Student: The target is the bacterial [ribosomal protein bS18]-alanine N-acetyltransferase: MSERQLRDAEPRDLDQLLEIERAQFPEPWTRSMLLDEIGNHDSRRYRVLELAGEILGYAGVMFVLGDELHLNSIATKPGFEGSGVARALMDDLIFDAENRGVARATLEVAASNERAQRLYYHYGFSPVGVRRRYYSLTGEDALIMWAHWDEPKA

The starting binder is a nanobody, numbered sequentially along its chain: DVQLVESGGGLVQPGGSLRLSCAASGFTFSDNTMGWFRQAPGKEREFIGAISPGDDIKYYADSEQGRFTISRDNSKNTLYLQMNSLRPEDTAVYYCAKKRPSSVLLRPVSSYEYWGQGTLVTVSS

Folding the sequences together gives this model.
Amino acid sequence: MSERQLRDAEPRDLDQLLEIERAQFPEPWTRSMLLDEIGNHDSRRYRVLELAGEILGYAGVMFVLGDELHLNSIATKPGFEGSGVARALMDDLIFDAENRGVARATLEVAASNERAQRLYYHYGFSPVGVRRRYYSLTGEDALIMWAHWDEPKA
Amino acid sequence: DVQLVESGGGLVQPGGSLRLSCAASGFTFSDNTMGWFRQAPGKEREFIGAISPGDDIKYYADSEQGRFTISRDNSKNTLYLQMNSLRPEDTAVYYCAKKRPSSVLLRPVSSYEYWGQGTLVTVSS
């Protein structure tokens, strides 16, 4: 019986990653942009959750100098929402952050994206600000969220 | 009441193998992240690895170098640790643990809310 596996994204994944990008984002990354992201092992790490060759979702982070990361993207293949894909990817990225001694994280999320916000609250993120008109095509504001996994909770 | 009972420890030669078991009761085993830890004499309790609920994704401390495999059988409410290529440095009491659902981090002892009594593994000629 096949098991779901987490691994680094590779160039051979691009067709499936682009399919997910186009389905999930109004401003999807181009092929060359995504290839550059997954190939940049100096400051990026892009991960996929796969089952028998099928990419169920992906996520990517950028490591910021010192002790923080930025969650660049997280996306689930259409039809697999609610099956734990995003949680598996988040758990994987946080475990890698633990291994690197990185315990602070930030992200931007659309103010209207309540599903993503609920996921981020579950992982200890909370809003700290707003970037007005952050998304070019929609004109929508972004919430800036931070998590501090190594600090005592207030 | 939650109970975790480890078994399968014992004396083994260097290079040998052991399979540890952890029988769980008192909670929905299949819904919970489970972890393995060990404590060598005079040392702090050390994270070995963890296994996610549902899709059985496995997380290992780097120190294991691929020698250990975590698995679970939800139909038997049992967690397993297969240990291969054992070394004298692996001598320790081995504990299974149930993670707090609210904890985000996998490595800290404080992320886990229930623990077994442990099973002793001794690696010696």

Where does it sit?

Tutor: Mainly on the target helix carrying D91, I94, F95, E98 and N99. The binder's framework F47, CDR2 Y59, and CDR3 L106 and R107 gather around F95. CDR3 also reaches target Y123 and W149, while CDR2 meets target E3, R4 and L6. All structures and outcomes here are computed predictions, not measurements.

Student: That design is our first reference. Binder Y59 touches target D91 and F95, L105 touches E98 and W149, and P108 grazes E98. With Y to R at position 59, L to I at 105 and P to A at 108, which way would binding move?

Tutor: Sharply downward, as predicted. No reliable pose emerges. Arginine may be a poor replacement for the ring against target F95, but no substitution is isolated.

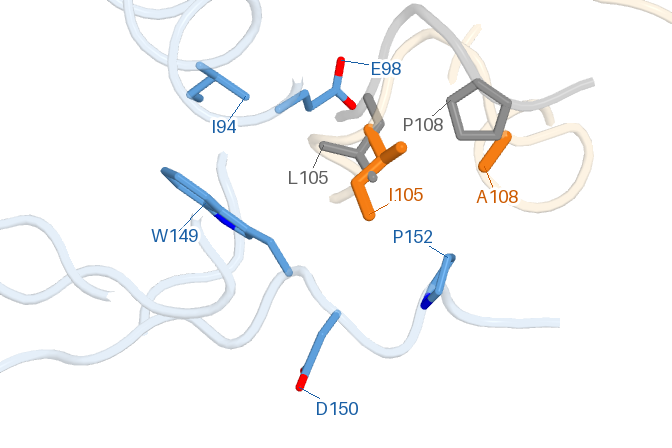
L to I at 105 and P to A at 108 near target E98 and W149, with old side chains gray, new ones orange and target residues blue. These views use one predicted model apiece and draw its polar contacts as dashes; the text goes by what most predictions agree on, which may be fewer bonds.

Student: Binder I57 rests on target L6, Y59 on D91 and F95, and R107 on F95 and E98, hydrogen-bonding to N99. Is the binder worse after I to P at position 57, Y to A at 59 and R to H at 107?

Tutor: Yes, it is predicted to bind far worse, with no convincing placement. Shortening these side chains probably strips away packing.

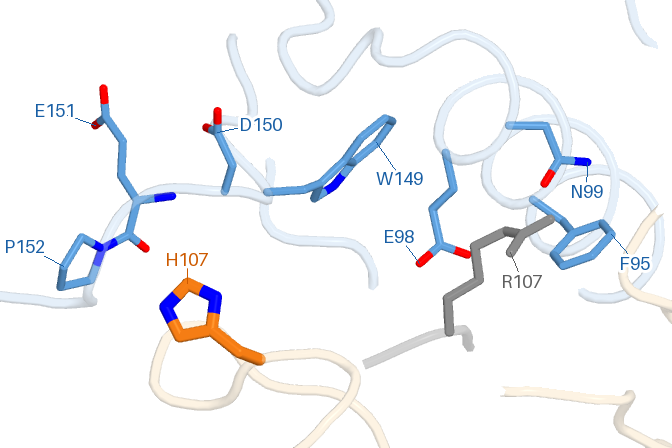
R to H at 107, overlaid on the reference pose, near target F95, E98 and N99.

Student: Binder Y59 and L106 share target F95, while L105 meets E98 and W149. Sort Y to F at position 59 with L to H at both 105 and 106: stronger, weaker or no change?

Tutor: Much weaker in the prediction, and the pose is uncertain. Polar histidine at 106 may suit target F95 poorly, though the other substitutions could contribute.

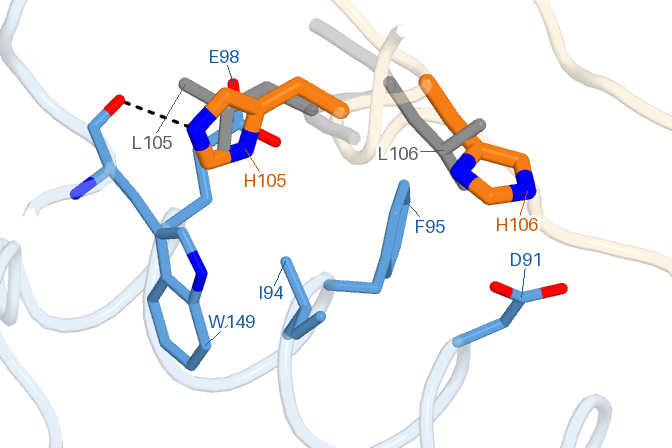
L to H at 105 and 106, near target F95, E98 and W149.

Student: Binder D55 lies against target R4. True or false: D to L at position 55 loosens binding.

Tutor: False; predicted binding is roughly equal, so the reference stays. Leucine also lies against R4, suggesting the negative charge is dispensable.

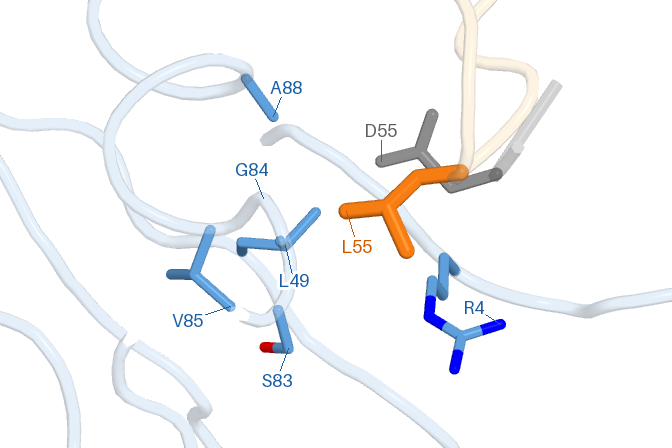
D to L at 55, near target R4, L49 and V85.

Student: Binder I57 touches target L6, while L106 and R107 touch F95 and make backbone hydrogen bonds to E98. Do I to M at position 57, L to G at 106 and R to N at 107 make it less sticky?

Tutor: Yes, far less sticky as modelled, with no dependable pose. Glycine may both remove packing and slacken the backbone that holds target E98.

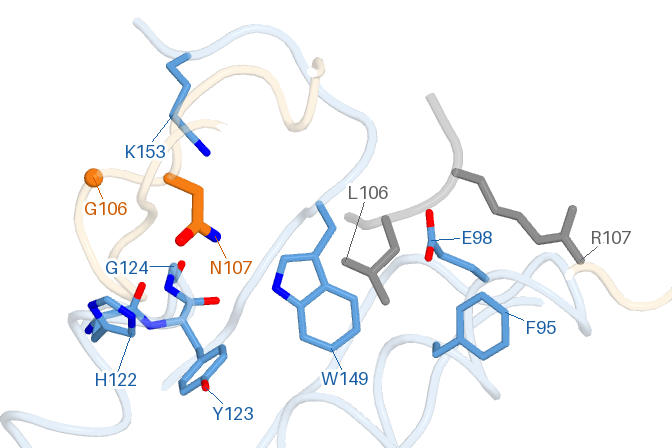
R to N at 107 and L to G at 106, overlaid on the reference pose, near target F95 and E98.

Student: Binder I57, L105 and L106 cover target L6, W149 and F95. Where would I to T at position 57, L to G at 105 and L to K at 106 send binding?

Tutor: Steeply downward, the prediction says. The contacts are unresolved, but losing so much hydrophobic surface is a plausible cause.

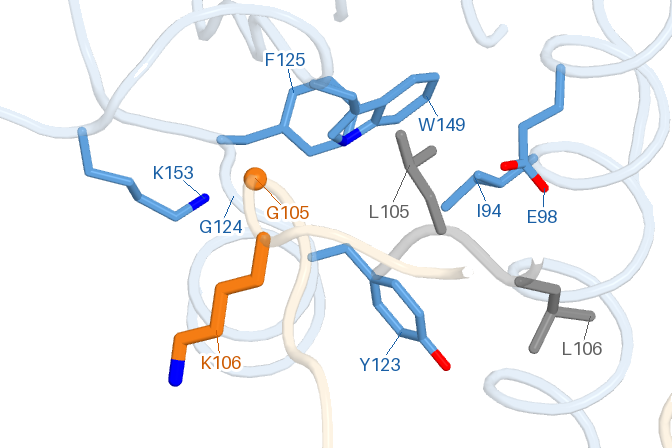
L to K at 106 and L to G at 105, overlaid on the reference pose, near target I94, E98 and W149.

Student: At those same contacts, do I to R at position 57, L to Y at 105 and L to V at 106 give a worse binder?

Tutor: Yes, far worse by computation, without a trustworthy pose. Valine is hydrophobic but may fall short of target F95; its share of the loss is unknown.

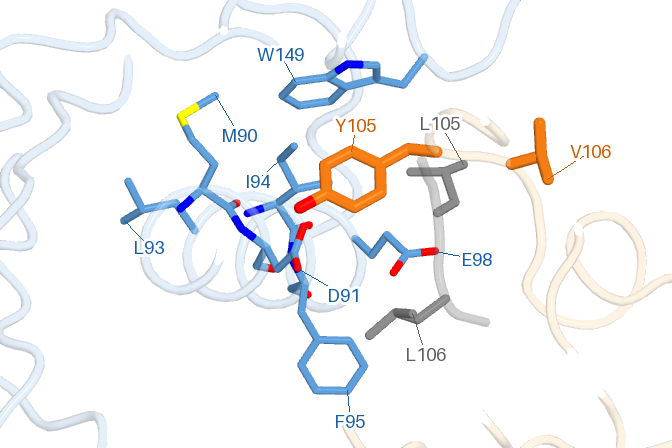
L to Y at 105 and L to V at 106, overlaid on the reference pose, near target F95 and W149.

Student: Binder K58 forms a salt bridge with target E3, R107 holds F95, E98 and N99, and P108 brushes E98. Which bin for K to Y at position 58, R to S at 107 and P to Y at 108: stronger, weaker or unchanged?

Tutor: A much weaker predicted binder, with no settled placement. Serine may be too short to replace arginine along the target helix.

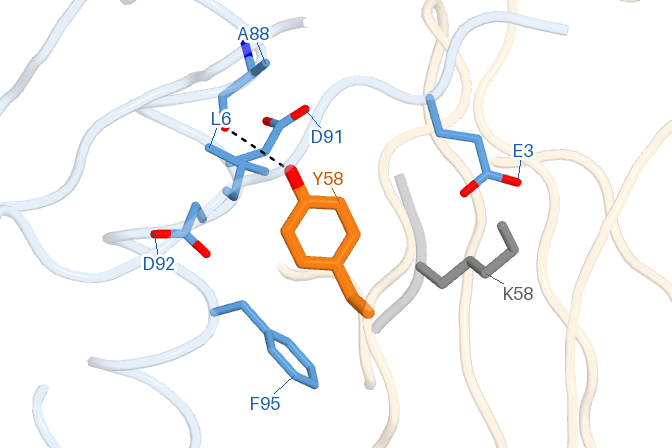
K to Y at 58, near target E3 and L6.

Student: Binder P53 has no lasting partner on the target. True or false: the mutant with P to D at position 53 binds less tightly.

Tutor: False; computed binding is about equal, and the reference stays. Aspartate finds no partner either, which may explain it. Binder D55 loses touch with target R4, at little apparent cost.

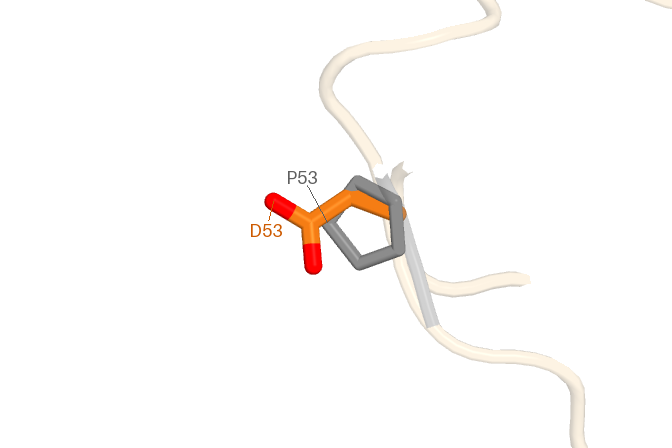
P to D at 53, with no target residue close enough to draw.

Student: Binder Y59, L105 and R107 together span target D91, F95, E98, N99 and W149. Do Y to N at position 59, L to K at 105 and R to H at 107 make it less sticky?

Tutor: Yes, far less sticky in the prediction, which cannot place it reliably. Two side chains around target F95 shrink, possibly uncovering it.

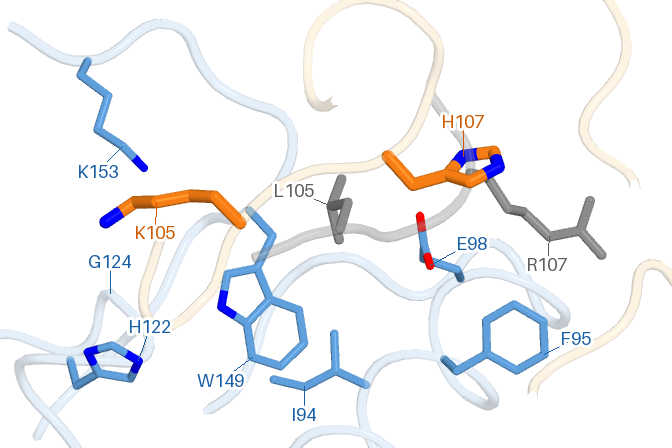
L to K at 105 and R to H at 107, overlaid on the reference pose, near target F95, E98 and W149.

Student: Binder D56 lacks a consistent partner. Which way would binding move with D to N at position 56?

Tutor: Upward, by prediction, and this mutant becomes the reference. N56 hydrogen-bonds to target E3, and binder S102 gains a backbone hydrogen bond to target K153. The neutral amide probably relieves repulsion from E3.

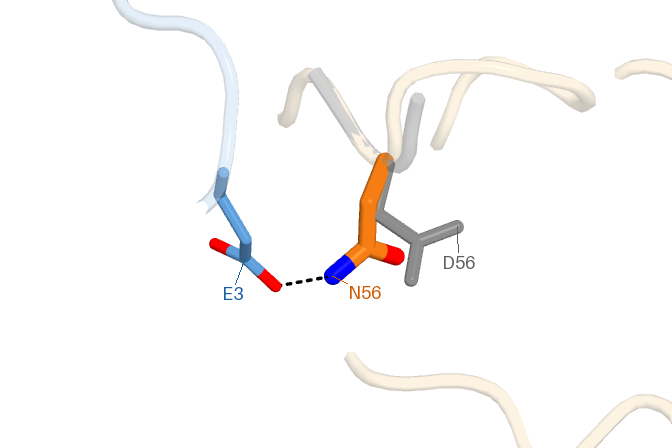
D to N at 56, near target E3.

Student: Binder D55 now grazes target R4, G84 and A88, Y59 touches F95, and V104 touches I94, Y123 and W149. Is the binder worse after D to Q at position 55, Y to H at 59 and V to M at 104?

Tutor: Yes, it is expected to bind worse. Q55 meets target G84 and hydrogen-bonds to R4 and the S83 backbone, and H59 touches target D91 and F95. But M104 loses target I94, and the bond to target K153 disappears. Poorer fit may outweigh the added hydrogen bonds.

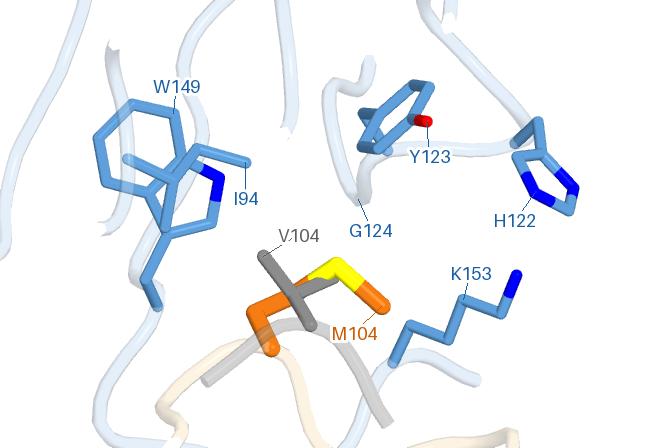
V to M at 104, near target I94, Y123 and W149.

Student: Binder S52 has no regular partner, D55 skims target R4, G84 and A88, and K58 now only brushes E3. Sort S to T at position 52, D to L at 55 and K to P at 58: stronger, weaker or unchanged?

Tutor: A stronger predicted binder, and the new reference. T52 meets target D91, L55 rests on R4 and G84, and binder Y59 gains packing against D91 and D92. P58 holds nothing, and the bond to target K153 goes. CDR2 may sit more snugly; leucine alone makes no difference on the starting design, so the combination may matter.

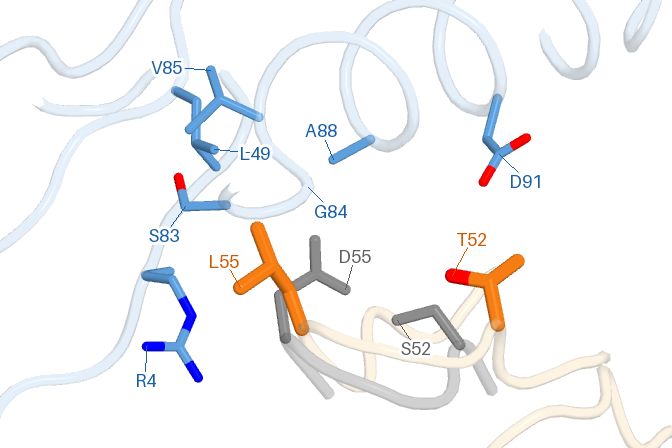
D to L at 55 and S to T at 52, near target R4, G84 and D91.

Student: Binder L105 lies against target E98, W149 and E151. True or false: L to H at position 105 loosens binding.

Tutor: False; modelled binding is roughly equal, and leucine stays. Histidine keeps target E98 and W149 and hydrogen-bonds to the W149 backbone. Binder R107 gains a salt bridge to target E98 but loses its bond to N99. These exchanges may cancel out.

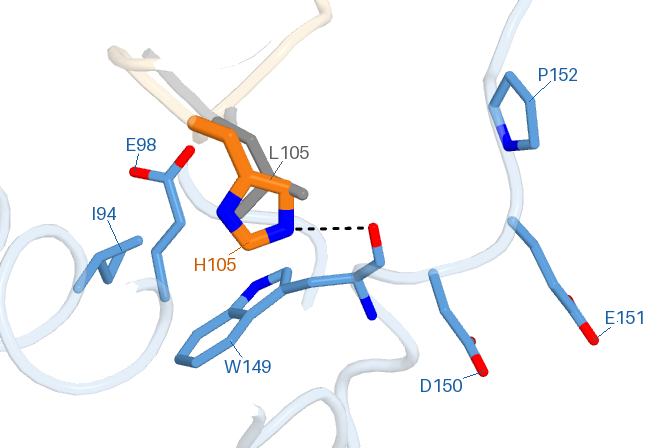
L to H at 105, near target E98, W149 and E151.

Student: Binder L55 touches target R4 and G84, V104 touches I94, Y123 and W149, and P108 grazes E98 and E151. Do L to F at position 55, V to P at 104 and P to R at 108 make it less sticky?

Tutor: No, it is predicted to be stickier, and becomes the reference. F55 settles against target L49, L56, G84 and V85. P104 keeps valine's partners, while R108 only skims target E98, W149, D150 and E151. The ring reaching a hydrophobic patch is a likely reason, though it is not tested alone.

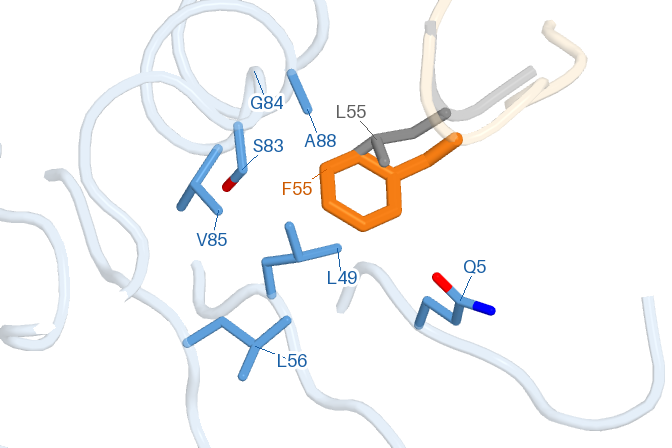
L to F at 55, near target L49, L56, G84 and V85.

Student: Binder P58 makes no lasting contact. Where would P to T at position 58 send binding?

Tutor: Probably nowhere; the prediction stays flat, and proline is kept. Threonine also has no partner, so this side chain seems to matter little now.

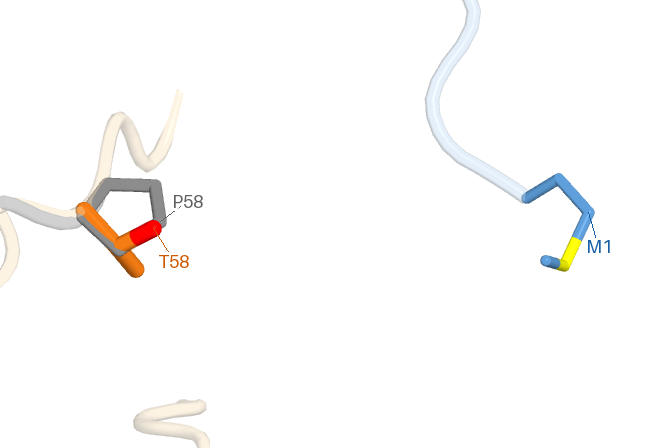
P to T at 58, near target M1.

Student: Binder F55 covers target L49, L56, G84 and V85. Is the binder worse after F to R at position 55?

Tutor: Yes, far worse as computed. Arginine leaves that patch and lies against target R4, another positive charge. The pose shifts, with binder I57 losing target L6 and Y59 losing D91 and its bond to the D92 backbone. Lost packing and repulsion probably both contribute.

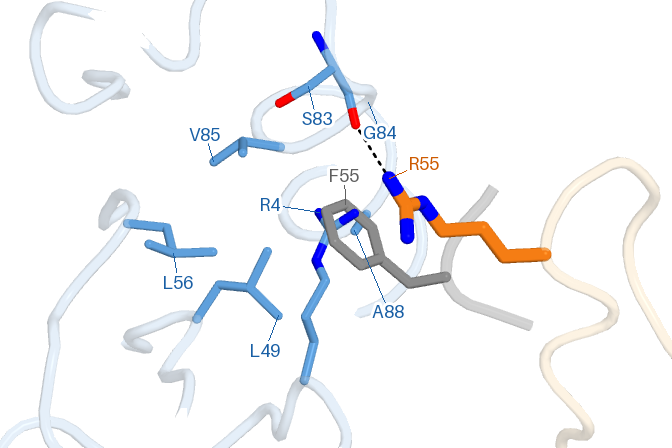
F to R at 55, near target R4, L49 and V85.

Student: Binder N56 now lacks a stable partner, L106 holds target F95 and E98, and R108 skims E98, W149, D150 and E151. Sort N to G at position 56, L to F at 106 and R to P at 108: stronger, weaker or unchanged?

Tutor: Much weaker, the prediction says. F106 keeps leucine's contacts and adds target D91, G56 has no partner, and P108 grazes E98. Yet binder F55 loses target L49, G84 and V85. A bulkier 106 or a more flexible 56 may unseat it.

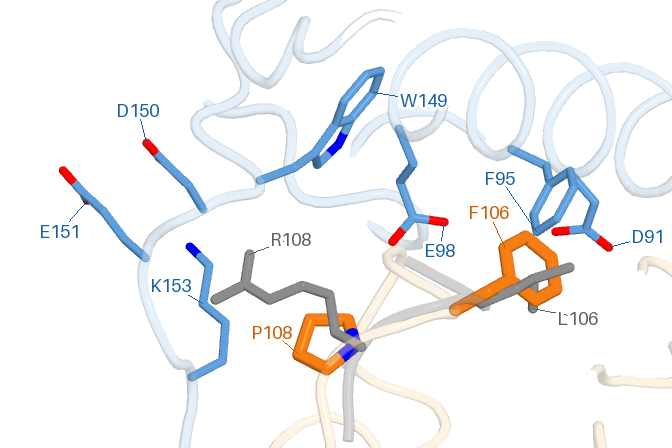
L to F at 106 and R to P at 108, near target D91, F95 and E98.

Student: Which design is best overall?

Tutor: The standing reference, predicted to bind far better than the start. It carries S to T at position 52, D to F at 55, D to N at 56, K to P at 58, V to P at 104 and P to R at 108: DVQLVESGGGLVQPGGSLRLSCAASGFTFSDNTMGWFRQAPGKEREFIGAITPGFNIPYYADSEQGRFTISRDNSKNTLYLQMNSLRPEDTAVYYCAKKRPSSPLLRRVSSYEYWGQGTLVTVSS

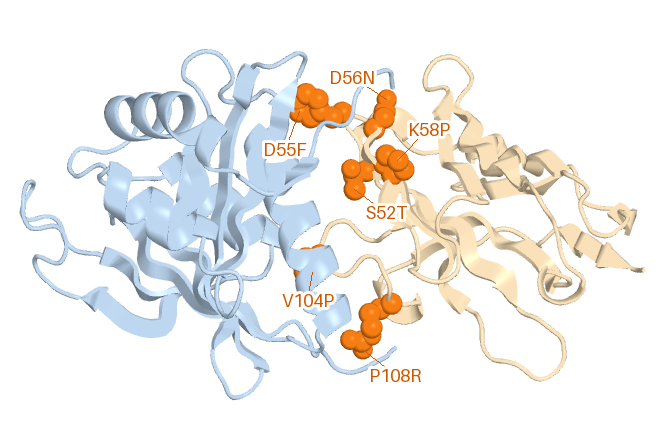
The final complex, target pale blue and binder pale orange, with side chains that differ from the start as orange spheres.

Student: What does this target want from a binder?

Tutor: The predictions favor surrounding target F95 with binder F47, Y59, L106 and R107, the last two holding target E98 through backbone hydrogen bonds. They favor compact proline or valine at 104 against target I94, Y123 and W149, with leucine or histidine at 105. In CDR2, they favor phenylalanine at 55 on the target's L49, L56 and V85 patch, neutral asparagine at 56, threonine at 52 against target D91 and isoleucine at 57 on target L6. Positions 53 and 58 look tolerant. They disfavor arginine at 55, beside target R4, and every mutant altering 57, 59, 106 or 107, though those substitutions always come with others.